# Designing a minibinder for a Shewanella Lon domain protein

The target is the ATP-dependent protease La (LON) domain protein from Shewanella.

Target sequence: MQLALFPLPICLLPGGFTKLRIFEPRYKRLVSESLSSGMGFGLCMLGENNEPMPVATRVEIIDFEALDDGLLGISIAGIERIEILSWHSESDGLKRGEARILSPWEPSKVNKDHLLLSQRLEEVMHAFPQQQNLNQTADFNDLTWVCQRWLELLPIALVHKQQCYRQDSPDMALALLEQIIEKE

Starting binder: MRRRKIEFVLGLGQVFETEAVEKDNSVYAALKLPDGTVIRFRFEGISLDDFFDQAQERLEFFRRN

The two are predicted to dock like this:
Amino acid sequence: MQLALFPLPICLLPGGFTKLRIFEPRYKRLVSESLSSGMGFGLCMLGENNEPMPVATRVEIIDFEALDDGLLGISIAGIERIEILSWHSESDGLKRGEARILSPWEPSKVNKDHLLLSQRLEEVMHAFPQQQNLNQTADFNDLTWVCQRWLELLPIALVHKQQCYRQDSPDMALALLEQIIEKE
Amino acid sequence: MRRRKIEFVLGLGQVFETEAVEKDNSVYAALKLPDGTVIRFRFEGISLDDFFDQAQERLEFFRRN
């Protein structure tokens, strides 16, 4: 499938939510096309030379508003894991690419060995209500969902987030998170 | 031990200042929640300078957007 691509220095995974402020004409075009097509766009972690990293997330716009400063505000939801097979820049600099849908990470139960990982995430999200999911799809008993939210939040290099996201399972992400988050 | 103030940026752009400490080829940081809970992080295999540079790039994005 063909998608407009938005490379950003952020990580958004399936089941995640964020808000973006849109000020560049090329990205106002991306928003308009995404709403018209109903296919959304590819949100890509930013690679070398400002290029999209190969595994990205197809996102959908779930809300939008004109802001007081003349900017466009959008709320986006991460829908599915995709691979960018090829891309090119259009005349205004908007990137467009051929994408394929990848296997989703399967849900799994949080077991005894991972309870702390889930509990710490819940503590963070409770302390900062603006970090909660916009449509309240949180599932602290789903280890996959927990790993995805931690990868979005943590200030680790995008290359390491990409290495985890390229895997067909959350296993690499889980191992990394257990190494980072101390059990104290 | 080397230490620096780092601004911790969460997924929706919430910024928290913490002190990052380099020890044994790792960077340690702590997130203090309003209720007094402290969540501690260890980032292995990174220098304090590199960790700061990554955090600064993330902060610049959220300040611009």

All structures and mutation effects here come from computer predictions, not measurements.

## The binder's fourth strand and helix

The first candidate carries T37R in the fourth strand, where threonine grazes the target's Arg120 and Glu123. Does this disrupt association?

Prediction: No, association is essentially unaffected. Arg37 forms a salt bridge with Glu123, but the cost of shedding water may offset the attraction. The starting design remains the running best.

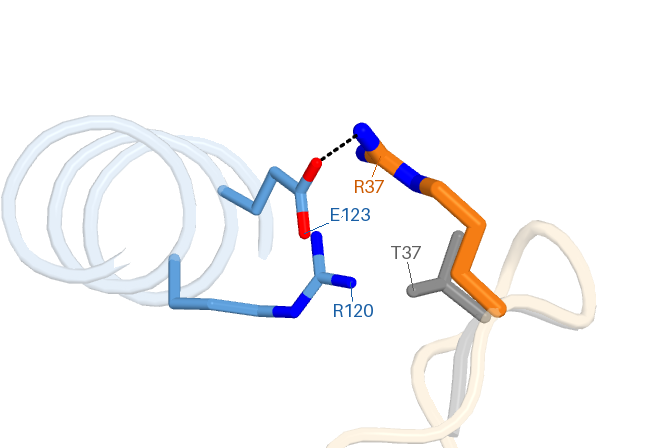
T37R beside the target's Arg120 and Glu123, with the old side chain gray, the new one orange and target residues blue. Only one of the repeated predictions is pictured each time, with dashes for its possible hydrogen bonds; the text goes by what most predictions agree on, which may be fewer bonds.

In the binder's helix, Arg58 hydrogen-bonds to the target's Leu153 backbone and rests on Pro155, near the like-charged Lys161. Could R58Q tighten the hold?

Prediction: No, the hold stays similar. Glutamine removes the charge and bonds to the target's Pro9 backbone instead, apparently an even trade. Arginine stays.

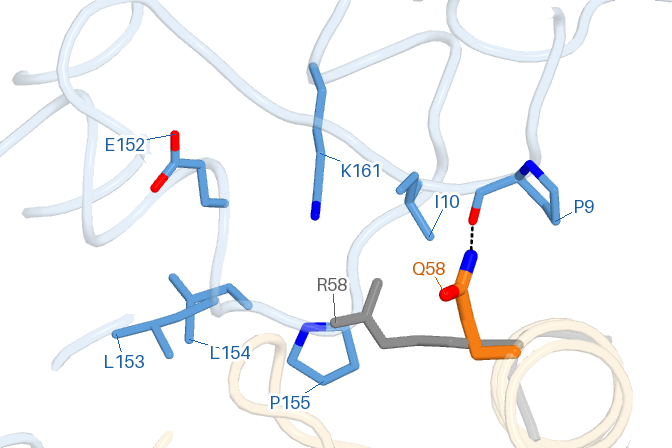
R58Q with the target's Pro9, Leu153, Pro155 and Lys161.

Further along the helix, Phe61 lies against the target's Pro9 and Ile10. What does F61Y do to binding?

Prediction: Binding is about the same. Tyrosine also reaches the target's Leu8, but its hydroxyl seems to offer little to this nonpolar patch, and it is not adopted.

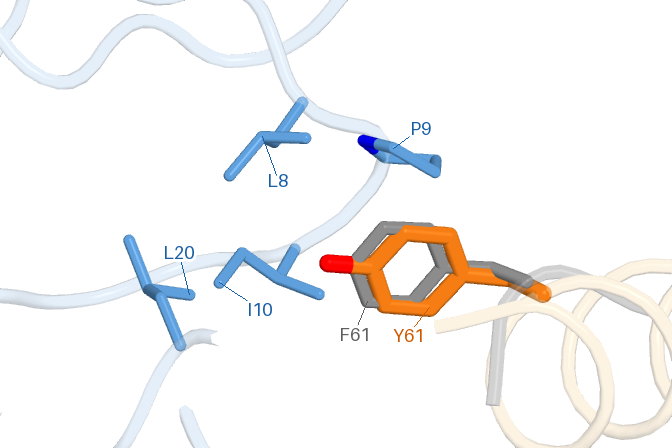
F61Y with the target's Leu8, Pro9 and Ile10.

## The binder's sheet and first loop

Phe8, in the binder's first strand, packs against the target's Pro155. Does F8I disrupt association?

Prediction: No, association is promoted, and this candidate becomes the running best. Isoleucine touches the same proline, so contacts alone do not explain the gain. Its beta-branched shape may suit the strand better.

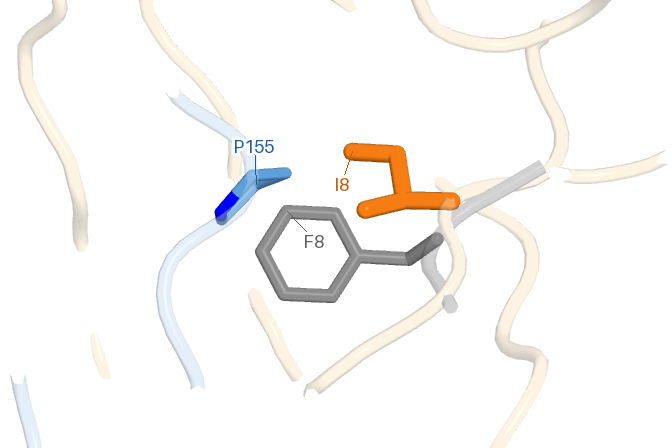
F8I beside the target's Pro155.

The binder's Leu10, on the same strand, brushes the target's Val124, Leu153 and Pro155. Could L10D give a tighter hold?

Prediction: No, a looser hold, so leucine stays. Aspartate hydrogen-bonds to the target's Gln131, but the binder's Gly11 swaps its backbone bond with Leu153 for one with Thr18, and the binder's Leu33 leaves Ala127 and Phe128. A charge probably sits poorly in these oily surroundings.

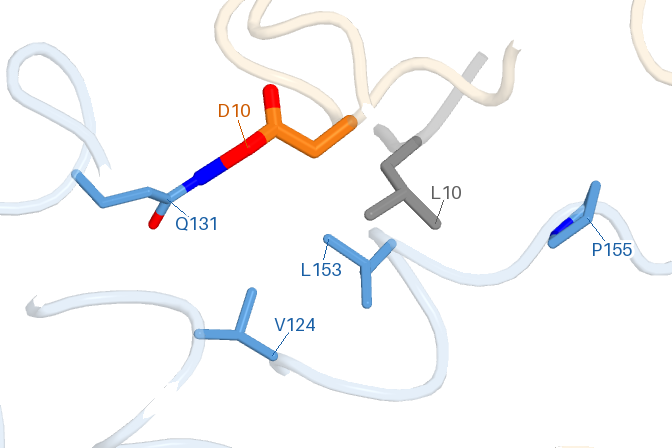
L10D with the target's Val124, Gln131, Leu153 and Pro155.

The next candidate pairs G13P with L33T. Second-strand Gly13 skims the target's Gln130 and Gln131, while third-strand Leu33 covers Glu123, Ala127 and Phe128. What consequence does the pair have for binding?

Prediction: Binding becomes much weaker, and both mutations are dropped. Pro13 finds no lasting contact, and Thr33 keeps only Ala127. Proline may distort the strand, or threonine may give up useful nonpolar packing; their effects cannot be separated here.

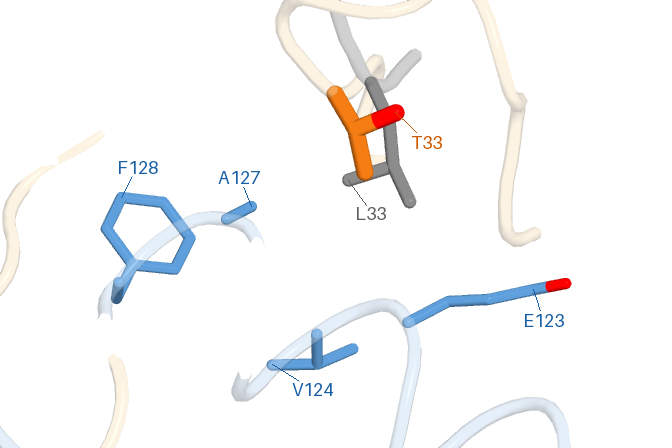
L33T with the target's Glu123, Val124, Ala127 and Phe128.

On the binder's fourth strand, Ile39 leans on the target's Arg120. Does I39T disrupt association?

Prediction: Yes, association is disrupted, and isoleucine stays. Threonine still touches Arg120, while the binder's Leu31 gains the target's Val124 and its Leu33 loses Phe128. The smaller, more polar residue probably covers arginine's hydrocarbon stem less well.

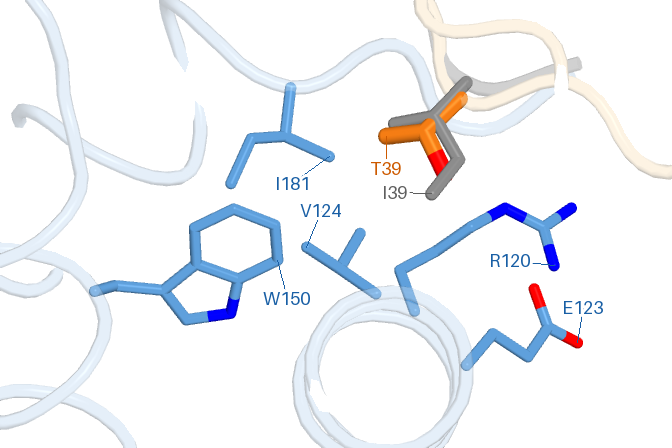
I39T with the target's Arg120, Glu123 and Val124.

The binder's loop residue Leu12 touches the target's Thr18, and its second-strand Gln14 touches Phe128 and Gln131. Could L12Q with Q14N tighten the hold?

Prediction: Yes, a tighter hold, and both mutations enter the running best. Gln12 packs against the target's Ile10 and Thr18 and hydrogen-bonds to its Cys11 backbone. Asn14 retains Phe128, though the binder's Leu33 loses it. The new bond may anchor the loop, but neither mutation is tested alone.

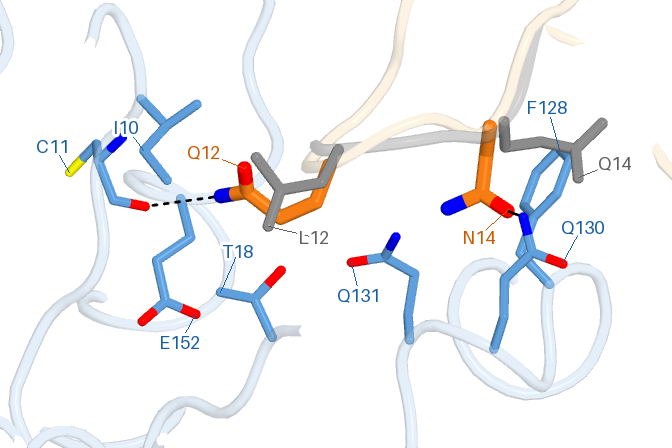
L12Q and Q14N with the target's Ile10, Cys11, Thr18, Phe128 and Gln131.

The binder's Leu10 now packs against the target's Phe128 and Leu153, while its fourth-strand Arg42 bonds to the backbones of Gln179 and Ile180. What do L10Q and R42Q together do to binding?

Prediction: Binding becomes much weaker, and neither is kept. The binder cannot be placed reliably, so new contacts are unknown. As with L10D, polarity at position 10 may be responsible, though losing Arg42 could also matter.

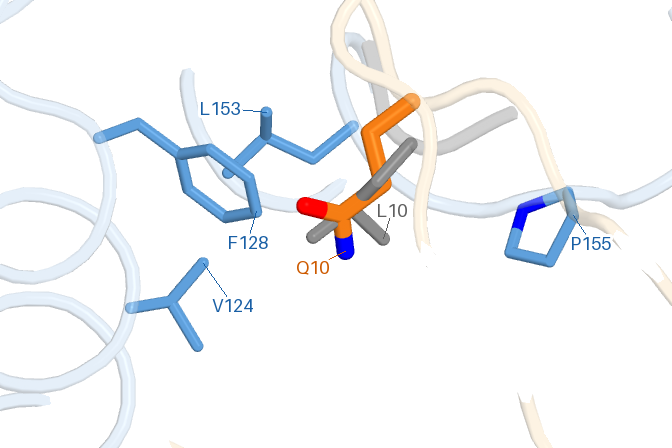
L10Q with the target's Val124, Phe128, Leu153 and Pro155.

## Around the target's Pro9 and Leu153

In the running best, the helix's Phe61 rests on the target's Leu8 and Pro9. Does F61W disrupt association?

Prediction: No, association is promoted, making this candidate the running best. Tryptophan spans the target's Leu8, Pro9 and Ile10. Tyrosine reaches those same residues without benefit, so the gain probably reflects how the broader double ring covers them.

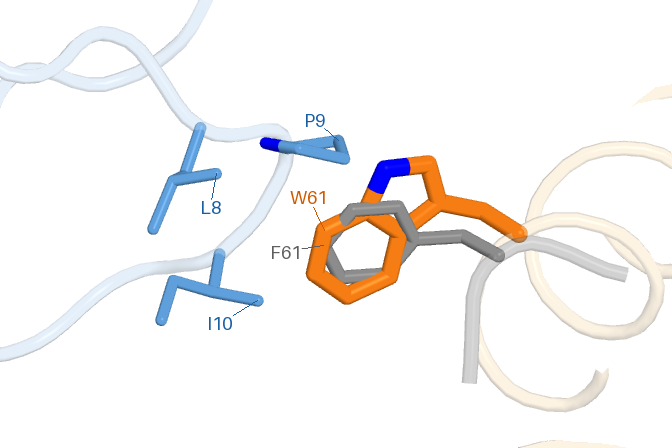
F61W with the target's Leu8, Pro9 and Ile10.

The binder's Gly11, in the loop, shares a backbone hydrogen bond with the target's Leu153. Could G11L give a tighter hold?

Prediction: No, a far looser hold, so glycine stays. Leucine packs against Leu153, but the backbone bond disappears, as do the bonds from the binder's Gln12 and Arg58 to the target's Cys11 and Pro9. The loop probably needs glycine's small size or flexibility to sit close.

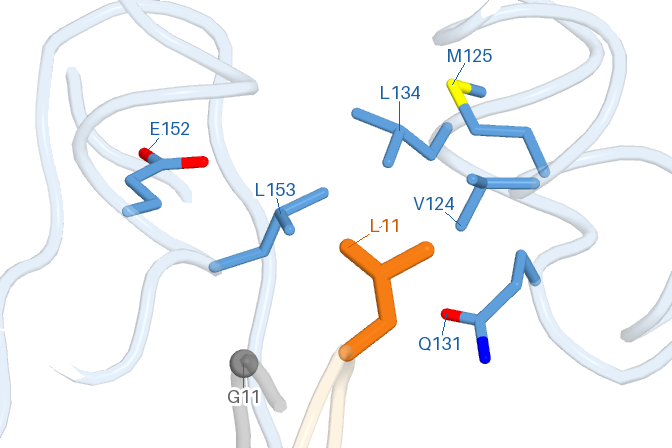
G11L with the target's Val124, Gln131, Leu134 and Leu153.

## Along the fourth strand and helix

T37R returns on the current running best, where threonine still only grazes the target's Arg120 and Glu123. What consequence does it have for binding?

Prediction: Little or none. The salt bridge with Glu123 forms again, apparently adding little in this setting either. Threonine stays.

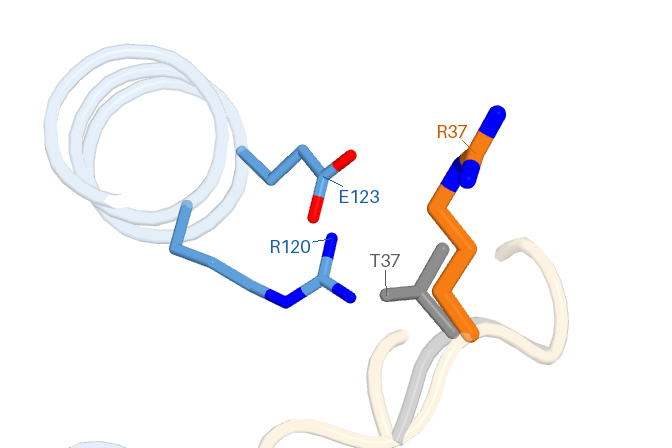
T37R beside the target's Arg120 and Glu123.

The backbone of the binder's Arg40 hydrogen-bonds to that of the target's Glu182. Does R40P disrupt association?

Prediction: No, association is largely unaffected. Proline, which lacks an amide hydrogen, loses the bond and only skims the target's Ile180 and Ile181. The binder's Leu31 gains Val124, perhaps compensating for this and other lost contacts. Arginine stays.

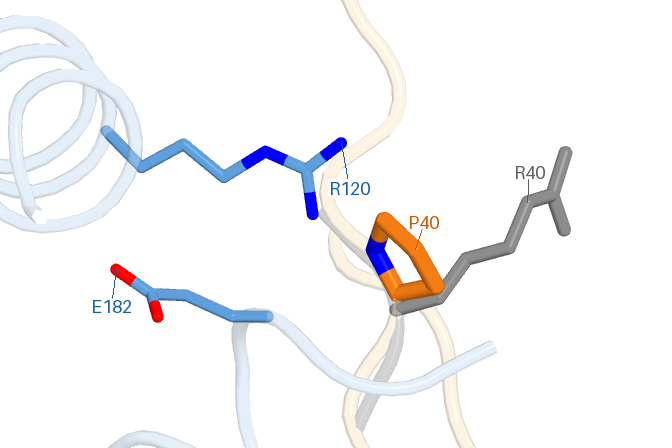
R40P with the target's Arg120 and Glu182.

In the binder's helix, Gln54 now makes only slight contact with the target's Ala157. Could Q54N tighten the hold?

Prediction: No, the hold stays similar. The shorter asparagine has no persistent partner, suggesting that the old contact contributes little. The running best stands.

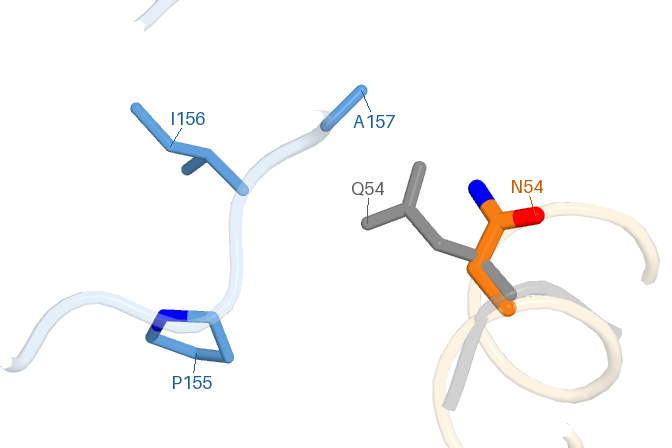
Q54N with the target's Pro155, Ile156 and Ala157.

Another candidate combines T37R and R40P, replacing the threonine near the target's Arg120 and Glu123 and the arginine paired with its Glu182 backbone. What happens to binding?

Prediction: Binding is about the same, and neither is adopted. Arg37 makes its salt bridge, while Pro40 gives up the backbone bond and rests on Arg120. Each is also neutral alone, so both positions seem tolerant.

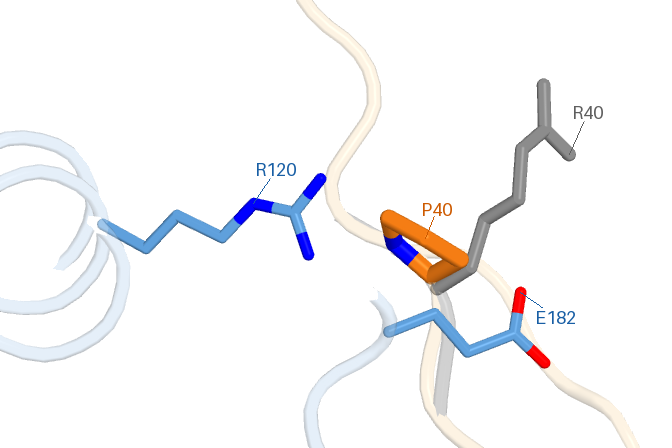
R40P with the target's Arg120 and Glu182.

Phe62, near the end of the binder's helix, packs against the target's Ile10. Does F62L disrupt association?

Prediction: No, association is essentially unaffected. Leucine makes no lasting contact, perhaps mattering little because the neighboring Trp61 already covers Ile10. Phenylalanine stays.

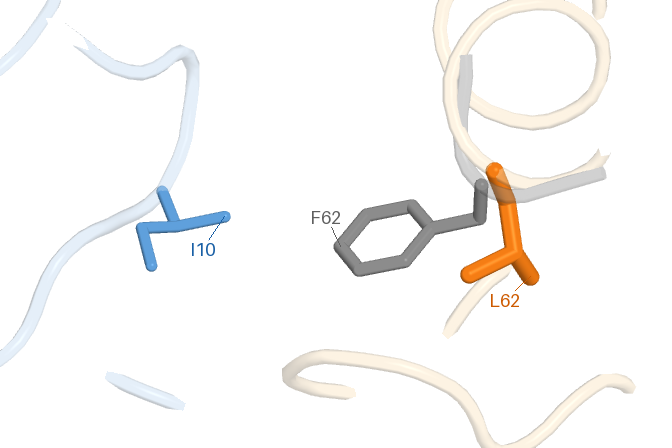
F62L beside the target's Ile10.

On the binder's fourth strand, Glu44 lightly touches the target's Gln179. Could E44R give a tighter hold?

Prediction: No, the hold stays similar. Arginine packs against Gln179 and bonds to its backbone, possibly too near the interface's edge to help. The mutation is not kept.

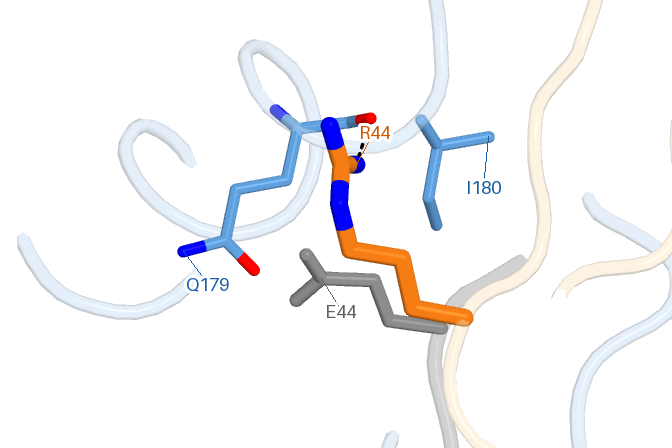
E44R with the target's Gln179 and Ile180.

## What the target asks of a binder

The best design overall carries F8I, L12Q, Q14N and F61W. It has a confidently modelled interface and is predicted to bind far better than the starting design.

Final binder: MRRRKIEIVLGQGNVFETEAVEKDNSVYAALKLPDGTVIRFRFEGISLDDFFDQAQERLEWFRRN

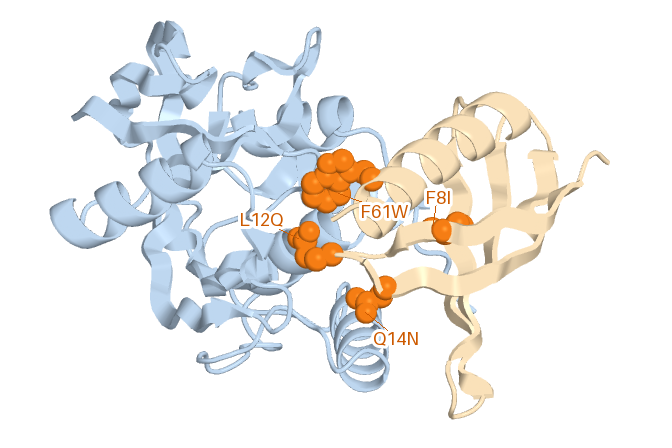
The final complex, with the target pale blue, the binder pale orange and side chains that differ from the start as orange spheres.

The predictions favor nonpolar packing supported by backbone hydrogen bonds. On the binder, they favor isoleucine at 8 against the target's Pro155, leucine at 10 against Phe128 and Leu153, isoleucine at 39 against Arg120, and tryptophan at 61 across Leu8, Pro9 and Ile10. The binder's loop does best with Gly11 bonded to the target's Leu153 and Gln12 reaching its Cys11 backbone, although Gln12 is assessed only together with Asn14.

In the model, the binder's Arg42 pairs with the target's Ile180 backbone. The binder's Phe41 and Phe43 cover a nonpolar surface formed by the target's Trp150, Leu154, Pro155, Ile156, Ile180 and Ile181, but neither is mutated, so their importance is inferred from contacts alone.

The predictions disfavor aspartate at binder position 10, bulk at 11 and threonine at 39, along with the pairs G13P with L33T and L10Q with R42Q. The substitutions tried at 37, 40, 44, 54, 58 and 62 make little predicted difference, even when they add a salt bridge or hydrogen bond.